# Editing a nanobody against a Sphingomonas thioredoxin

The target is thioredoxin from an unclassified Sphingomonas.

Target sequence: MTTTIQSAGADDFNRLVLSAQGLGLVDFWAPWCGPCRAMAPALEDLAADYAGDCAIIKVDIEAHPDLGKQFNIGSLPTLVLFRDGAEIARVIGNKSRTQLAALLDENL

Starting nanobody, numbered sequentially along the chain: EVQLLESGGGLVQPGGSLRLSCAASGRTFSLNAMGWFRQAPGKGREFVATIIWSDGRTYYGDSVKGRFTISRDNSKNTAYLQMNSLRAEDTAVYYCAADEDGYYDPRNPDAYDYWGQGTQVTVSS

Predicted complex (target, then binder):
């Protein structure tokens, strides 16, 4: 096993998300967030299914509170869709694999 | 639907210890976290400690780190707050709180759906 969803922090968020080209879905989460843990398998499935079409990146806002503040993250999970480094959509709360896939498909 | 009963408060000398308990009853199978906040006269509620029910992860307020320890007993649906090295500034009403859904930061009182009636802790100088 050599590939998983990448985690981003203060040191690499710009490179992985803001300066990246194409579609990137950022999952803002925290270890205290039960719904975040429940959604993790759906995100793994999406990472595999949308490889090459959309990067899936996780940000732990406990480890990186400045990123949570920068993007005004209130409740978790919050997923933010970026295209070419610009936010184009945002969904809040636990979402199914199907709901997340629809979001990605609408923006490919 | 969840009811919380705090106990263990009282009067203690500086440097002393107290142990608070918070027993949850009712619909408790979906708890995400339990914790304590405290309120001194004329002040807002201050975060003290919280414990995540599923894995035992703990978070503490800066003013109590190293002195207070939160723990849980899942079989009794009870959280415990061990308060050591007590100081006059720890004097407050301590409120137990419970969070079912886990969408919000457990250090924020708005994350909690259920609240106890409070128990007085007084550290006399």
């Amino acid at each position: 096993m050599t590939t998983t969803i990448q985690s981003a922090g203060a040191d690499d968020f710009n490179r992985l998300v803001l300066s990246a080209q194409g579609l990137g879905l950022v999952d803002f989460w925290a270890p205290w967030c039960g719904p975040c843990r429940a959604m993790a398998p759906a995100l793994e499935d999406l990472a595999a299914d949308y490889a090459g079409d959309c990067a899936i990146i996780k940000v732990d806002i406990e480890a990186h509170p400045d990123l949570g503040k920068q993007f005004n993250i209130g409740s978790l999970p919050t997923l933010v869709l970026f295209r070419d480094g610009a936010e184009i959509a945002r969904v809040i709360g636990n979402k199914s694999r199907t709901q997340l896939a629809a979001l990605l498909d609408e923006n490919l | 639907e969840v009811q919380l009963l705090e106990s263990g408060g009282g009067l203690v000398q500086p440097g002393g210890s107290l142990r608070l308990s918070c027993a949850a009853s009712g619909r408790t199978f979906s708890l995400n976290a339990m914790g304590w906040f405290r309120q001194a006269p004329g002040k807002g509620r201050e975060f003290v400690a919280t414990i995540i029910w599923s894995d035992g992860r703990t978070y503490y307020g800066d003013s109590v780190k190293g002195r207070f320890t939160i723990s849980r007993d899942n079989s009794k649906n009870t959280a415990y707050l061990q308060m050591n090295s007590l100081r006059a500034e720890d004097t407050a009403v301590y409120y137990c709180a419970a969070d079912e859904d886990g969408y919000y930061d457990p250090r924020n009182p708005d994350a909690y759906d259920y609240w106890g009636q409070g128990t007085q802790v007084t550290v006399s100088s």

All structures and effects on binding are computed rather than measured, and may be mistaken.

## CDR3 and CDR2 along target residues 31 to 37

The first step puts serine in place of Gly102, lysine in place of Tyr104 and serine in place of Pro106, all in the binder's CDR3. The variant is a far poorer predicted binder than the starting design, which remains the current lead. Originally, Gly102 lies lightly against target residues Trp32 to Pro35 and Leu76, while Tyr104 rests on target Ser75 and Pro106 on target Trp32. The variant cannot be placed reliably on the target, and no single edit can be blamed.

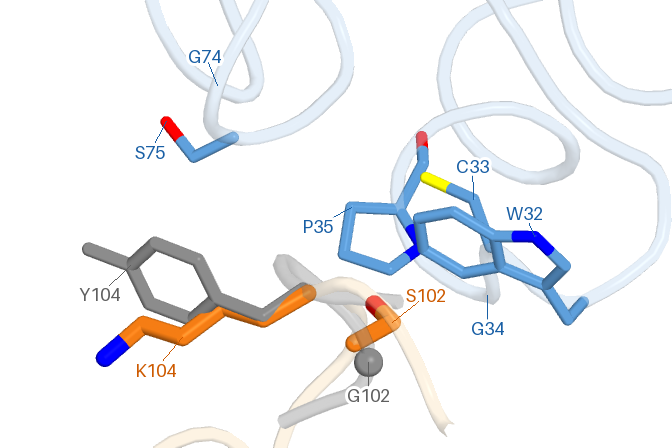
Serine in place of Gly102 and lysine in place of Tyr104, overlaid on the earlier pose near target Trp32 to Pro35 and Ser75, with old side chains gray, new ones orange and target residues blue. These views use one predicted model apiece and draw its polar contacts as dashes; the discussion ignores those that don't recur across predictions.

The second step, aspartate in place of Ser54 in CDR2, is favored by the calculation. The serine's hydrogen bond to target Arg37 becomes a salt bridge, and a negative carboxylate plausibly suits the positive guanidinium better than a neutral hydroxyl does. Asp54 is carried forward.

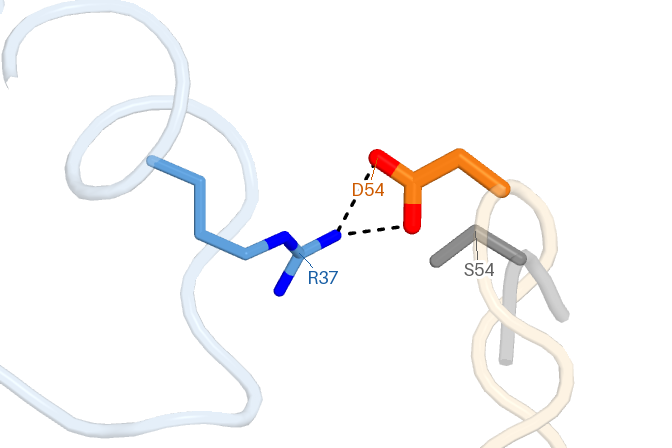
Aspartate in place of Ser54, beside target Arg37.

The third step combines tyrosine in place of Ile52, phenylalanine in place of Tyr59 and arginine in place of Gly102. By the model, this design is much less likely to bind. In the current lead, Ile52 and Tyr59 of CDR2 both lie against target Trp32, whereas the variant has no dependable placement. Added bulk at binder position 52 or 102 may crowd the interface.

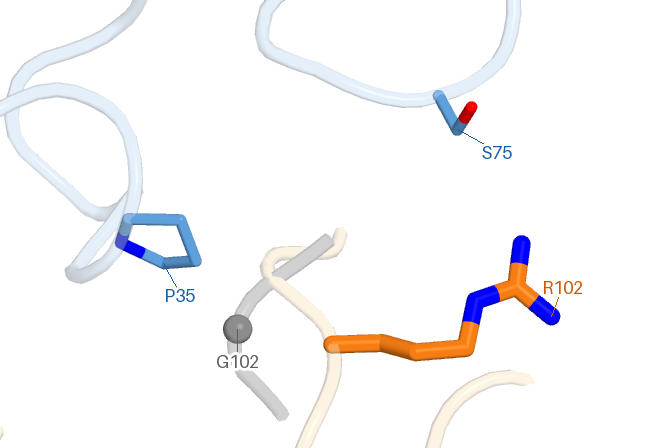
Arginine in place of Gly102, overlaid on the earlier pose near target Pro35 and Ser75.

The fourth step, glutamine in place of Asn32 in CDR1 with lysine in place of Tyr104, is superior by the score, and both edits enter the current lead. Binder Asn32 had been hydrogen bonding to the backbone of target Gly34, while glutamine only grazes target Gly34 and Pro35. Lysine likewise trades the tyrosine's packing on target Ser75 for faint contact with target Trp32 and Ser75. These looser contacts do not explain the gain.

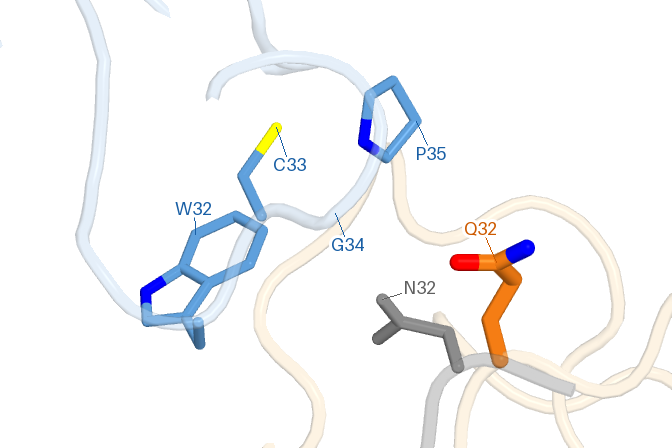
Glutamine in place of binder Asn32, beside target Trp32 to Pro35.

## The contacts at target Pro35, Leu76 and Arg37

The fifth step places phenylalanine in place of Tyr103 and aspartate in place of Pro106, a pair strongly disfavored by the calculation. Binder Tyr103 sits against target Pro35 and forms a backbone-to-backbone hydrogen bond with target Leu76, while Pro106 lies on target Trp32. No convincing complex emerges for the variant. Exchanging a rigid, nonpolar ring for a charge beside the indole may be costly, although the lost hydroxyl could also matter.

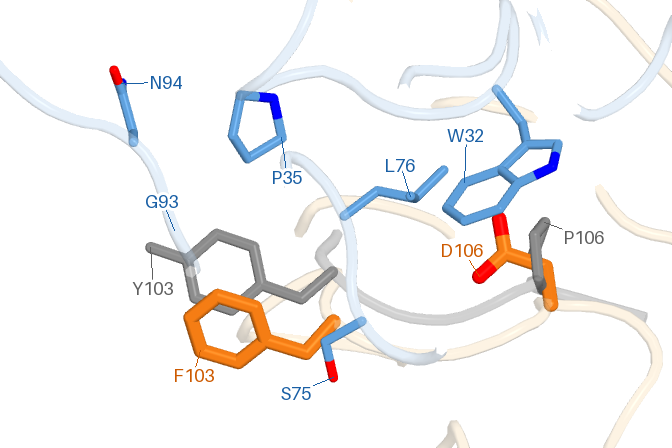
Phenylalanine in place of Tyr103 and aspartate in place of Pro106, overlaid on the earlier pose near target Trp32, Pro35 and Leu76.

The sixth step, serine in place of Asp54, gives a poorer predicted binder. The salt bridge to target Arg37 reverts to a hydrogen bond. This mirrors the second step in a new background and supports the inference that the charge itself is useful, so Asp54 stays.

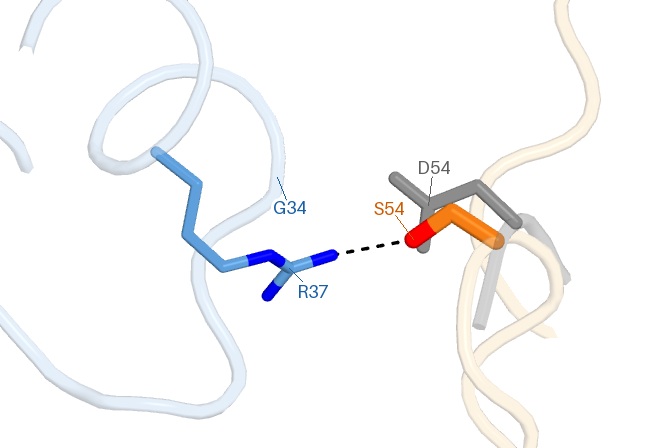
Serine in place of Asp54, with target Gly34 and Arg37.

The seventh step introduces tryptophan in place of Arg57, lysine in place of Gly102 and asparagine in place of Tyr103. The result is far inferior by the score. Although binder Arg57 sits near the like charge of target Arg37, it also rests on target Pro31 and hydrogen bonds to its backbone. The variant's position is uncertain, so loss of that contact, crowding at 102 and removal of the ring at 103 all remain possible causes.

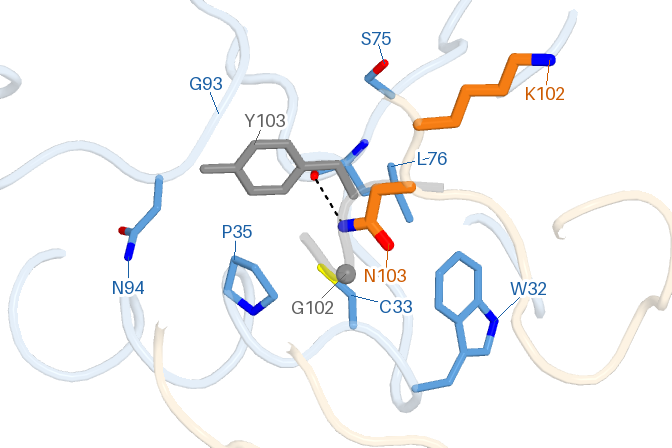
Asparagine in place of Tyr103 and lysine in place of Gly102, near target Trp32, Pro35 and Leu76.

The eighth step, histidine in place of Tyr103 with glutamate in place of Asn108, is about level by the score, and the current lead is kept. Histidine preserves the packing on target Pro35 and the backbone pairing with target Leu76, and adds a hydrogen bond to that residue's backbone. Neither residue at binder position 108 makes lasting contact with the target. A smaller, polar aromatic ring therefore seems acceptable at 103.

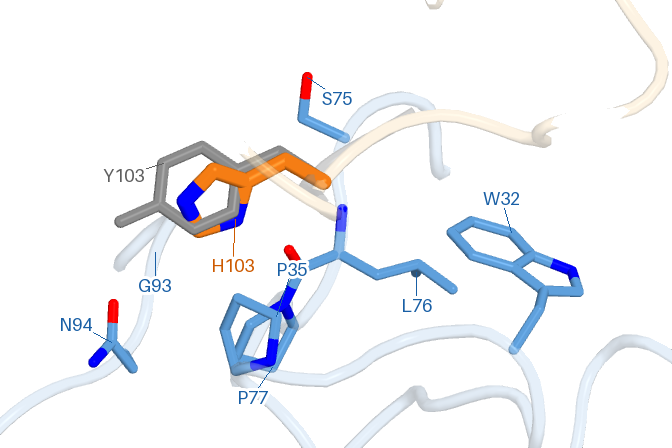
Histidine in place of Tyr103, near target Pro35, Leu76 and Pro77.

With arginine in place of Tyr103 and tyrosine in place of Arg107, the ninth step yields a much poorer predicted binder. Arg103 keeps the backbone pairing and lies against target Pro35 and Leu76. Tyr107, however, gives up the salt bridge to target Glu62 without finding a steady partner, and binder Asp105 no longer packs against target Trp32. The lost bridge is a plausible cause, though the edits are not separated.

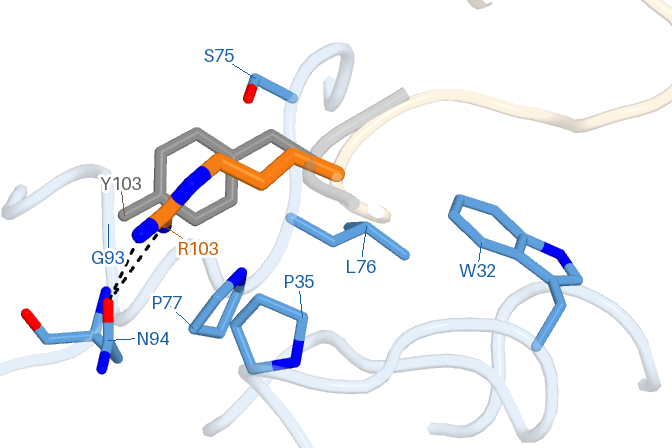
Arginine in place of Tyr103, near target Pro35, Leu76 and Pro77.

In the tenth step, alanine in place of Asp54 and tryptophan in place of Arg57 are heavily disfavored by the calculation. No trustworthy arrangement of the complex is found. Alanine cannot form the salt bridge to target Arg37, and tryptophan may be unable to reproduce the arginine's hold on target Pro31, so CDR2 may be weakened at both sites.

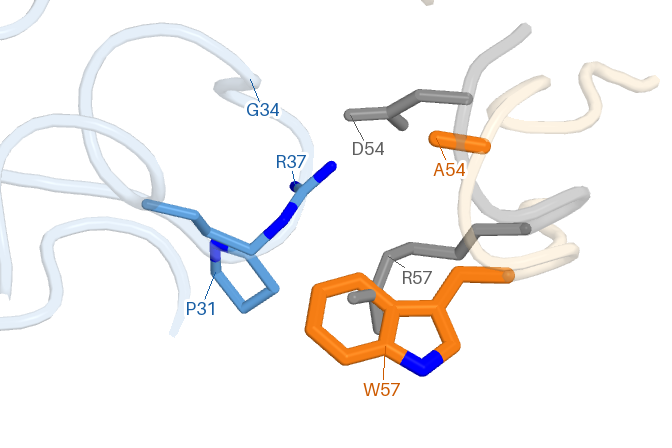
Tryptophan in place of Arg57 and alanine in place of Asp54, with target Pro31, Gly34 and Arg37.

## Around target Trp32 and Glu62

The eleventh step makes a single edit, tryptophan in place of Gly102, and the design is far less likely to bind, by the model. The glycine's light contact with target Trp32 to Pro35 and Leu76 gives way to a complex that cannot be modelled with confidence. The loop probably passes too close to the target to admit a side chain, or needs a backbone conformation that glycine adopts most easily.

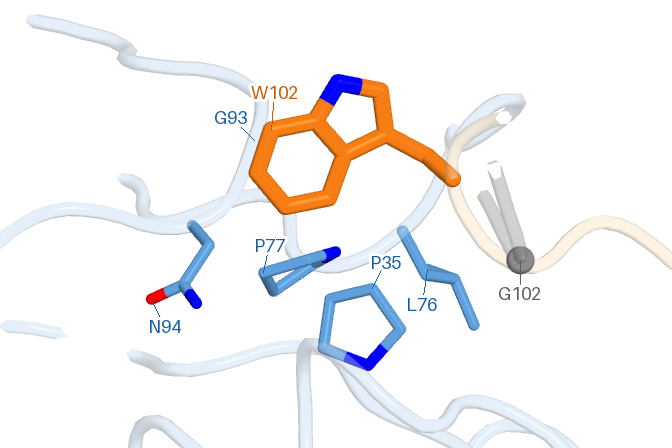
Tryptophan in place of Gly102, overlaid on the earlier pose near target Pro35, Leu76 and Pro77.

The twelfth step brings asparagine in place of Asp54, arginine in place of Gly102 and glutamate in place of Asp105, and is greatly inferior by the score. The edits remove a charge paired with target Arg37, fill the glycine position, and lengthen an acid that lies on target Trp32 near the like-charged target Glu62. Any of these could contribute, and there is no reliable structure to distinguish them.

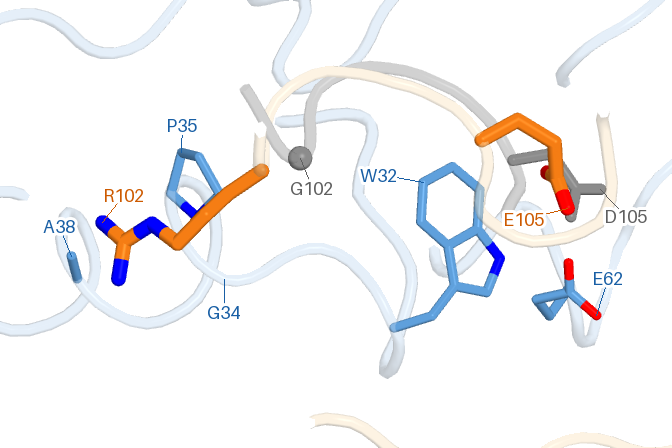
Arginine in place of Gly102 and glutamate in place of Asp105, near target Trp32, Pro35 and Glu62.

The thirteenth step joins lysine in place of Gly102, isoleucine in place of Tyr103 and alanine in place of Asp105. The calculation strongly disfavors the variant and leaves its placement unresolved. Packing on target Pro35 and Trp32 may suffer, but the result also matches that of every other design lacking Gly102.

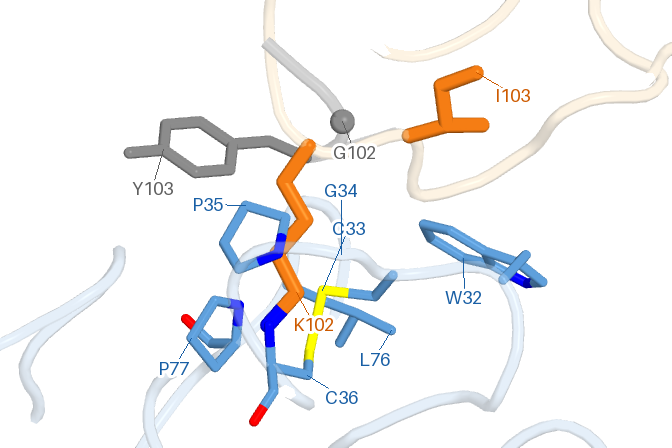
Isoleucine in place of Tyr103 and lysine in place of Gly102, overlaid on the earlier pose near target Trp32 to Cys36 and Leu76.

The fourteenth step, phenylalanine in place of Tyr59 alone, is inferior by the score. Both rings lie against target Trp32, so the contacts do not account for the difference. Since only the hydroxyl is removed, it presumably has some polar role, and the tyrosine is retained.

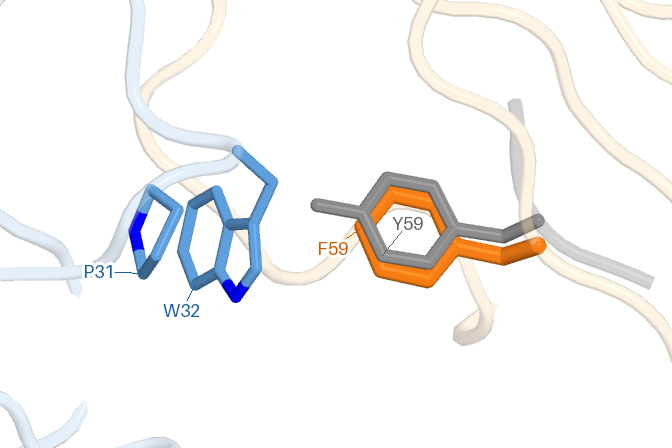
Phenylalanine in place of Tyr59, beside target Pro31 and Trp32.

The fifteenth step combines isoleucine in place of Leu31, glutamate in place of Asp55 and histidine in place of Tyr103. This design is a better predicted binder and becomes the current lead. Binder position 31, in CDR1, has no stable target contact before or after. Glu55 keeps the aspartate's salt bridge to target Arg37 and, with its longer chain, also packs against it. His103 again adds a hydrogen bond to the backbone of target Leu76.

Elsewhere, binder Tyr59 now touches and hydrogen bonds to target Glu62, and binder Arg57 is no longer close to target Arg37. Because the earlier design with His103 was level, Glu55 is an attractive explanation, but no variant isolates it.

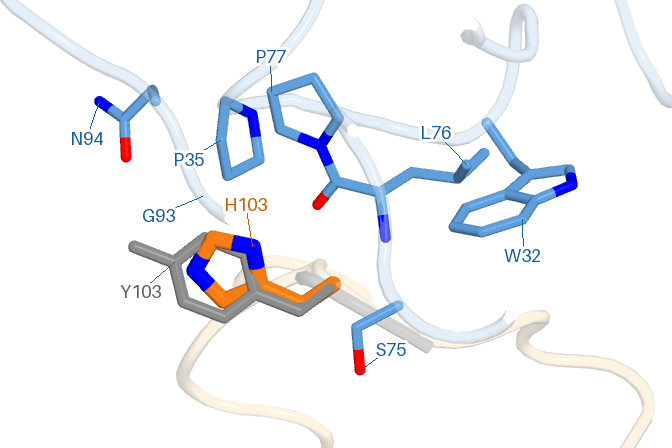
Histidine in place of Tyr103, with target Trp32, Pro35 and Leu76.

The sixteenth step, threonine in place of Ile52 with glutamate in place of Arg107, is far less likely to bind, by the model, and is not adopted. No credible bound structure results. Threonine offers target Trp32 less nonpolar surface than isoleucine, and glutamate would turn the salt bridge with target Glu62 into a repulsion. Either or both may be responsible.

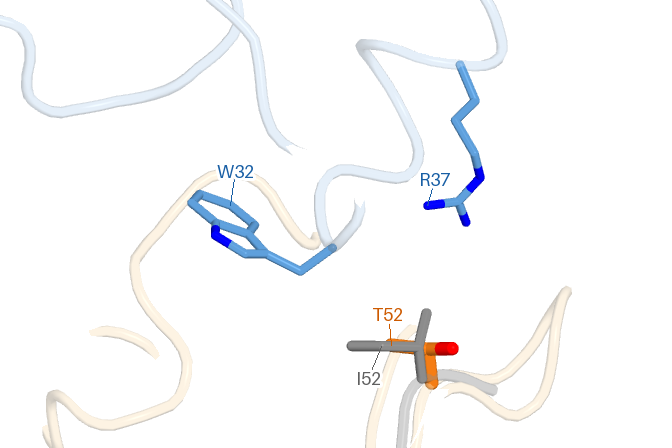
Threonine in place of Ile52, overlaid on the earlier pose near target Trp32 and Arg37.

## The interface as a whole

The best design is that of the fifteenth step, a far better predicted binder than the start, with a confidently modelled interface. It carries Ile31, Gln32, Asp54, Glu55, His103 and Lys104.

Final sequence: EVQLLESGGGLVQPGGSLRLSCAASGRTFSIQAMGWFRQAPGKGREFVATIIWDEGRTYYGDSVKGRFTISRDNSKNTAYLQMNSLRAEDTAVYYCAADEDGHKDPRNPDAYDYWGQGTQVTVSS

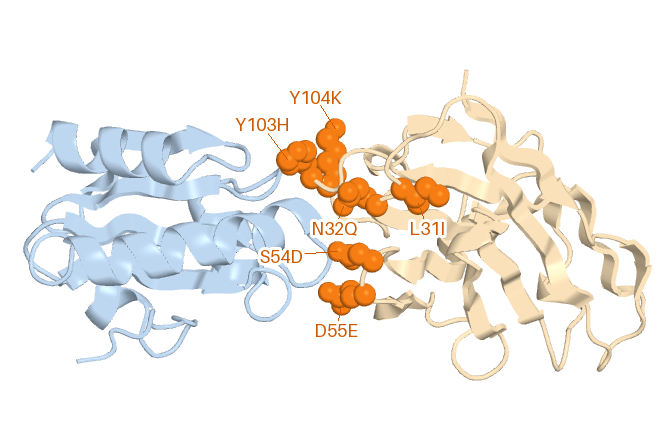
The final complex, with the target pale blue, the binder pale orange and the side chains that differ from the start as orange spheres.

The predictions favor a binder that surrounds target Trp32 with Ile52, Tyr59, Asp105 and Pro106, with tyrosine preferred to phenylalanine at 59. They also favor complementary charges nearby: acids at binder positions 54 and 55 for target Arg37, and arginine at 107 for target Glu62. Of these charges, Asp54 has the most direct support. Binder Arg57 covers target Pro31, while histidine or tyrosine at 103 rests on target Pro35 and pairs its backbone with target Leu76.

The clearest thing to avoid is a side chain at binder position 102, since every design with one is strongly disfavored, although only tryptophan is tested alone. Replacing Ile52, Arg57, Asp105, Pro106 or Arg107 also looks risky in the predictions, but that evidence comes entirely from combined edits.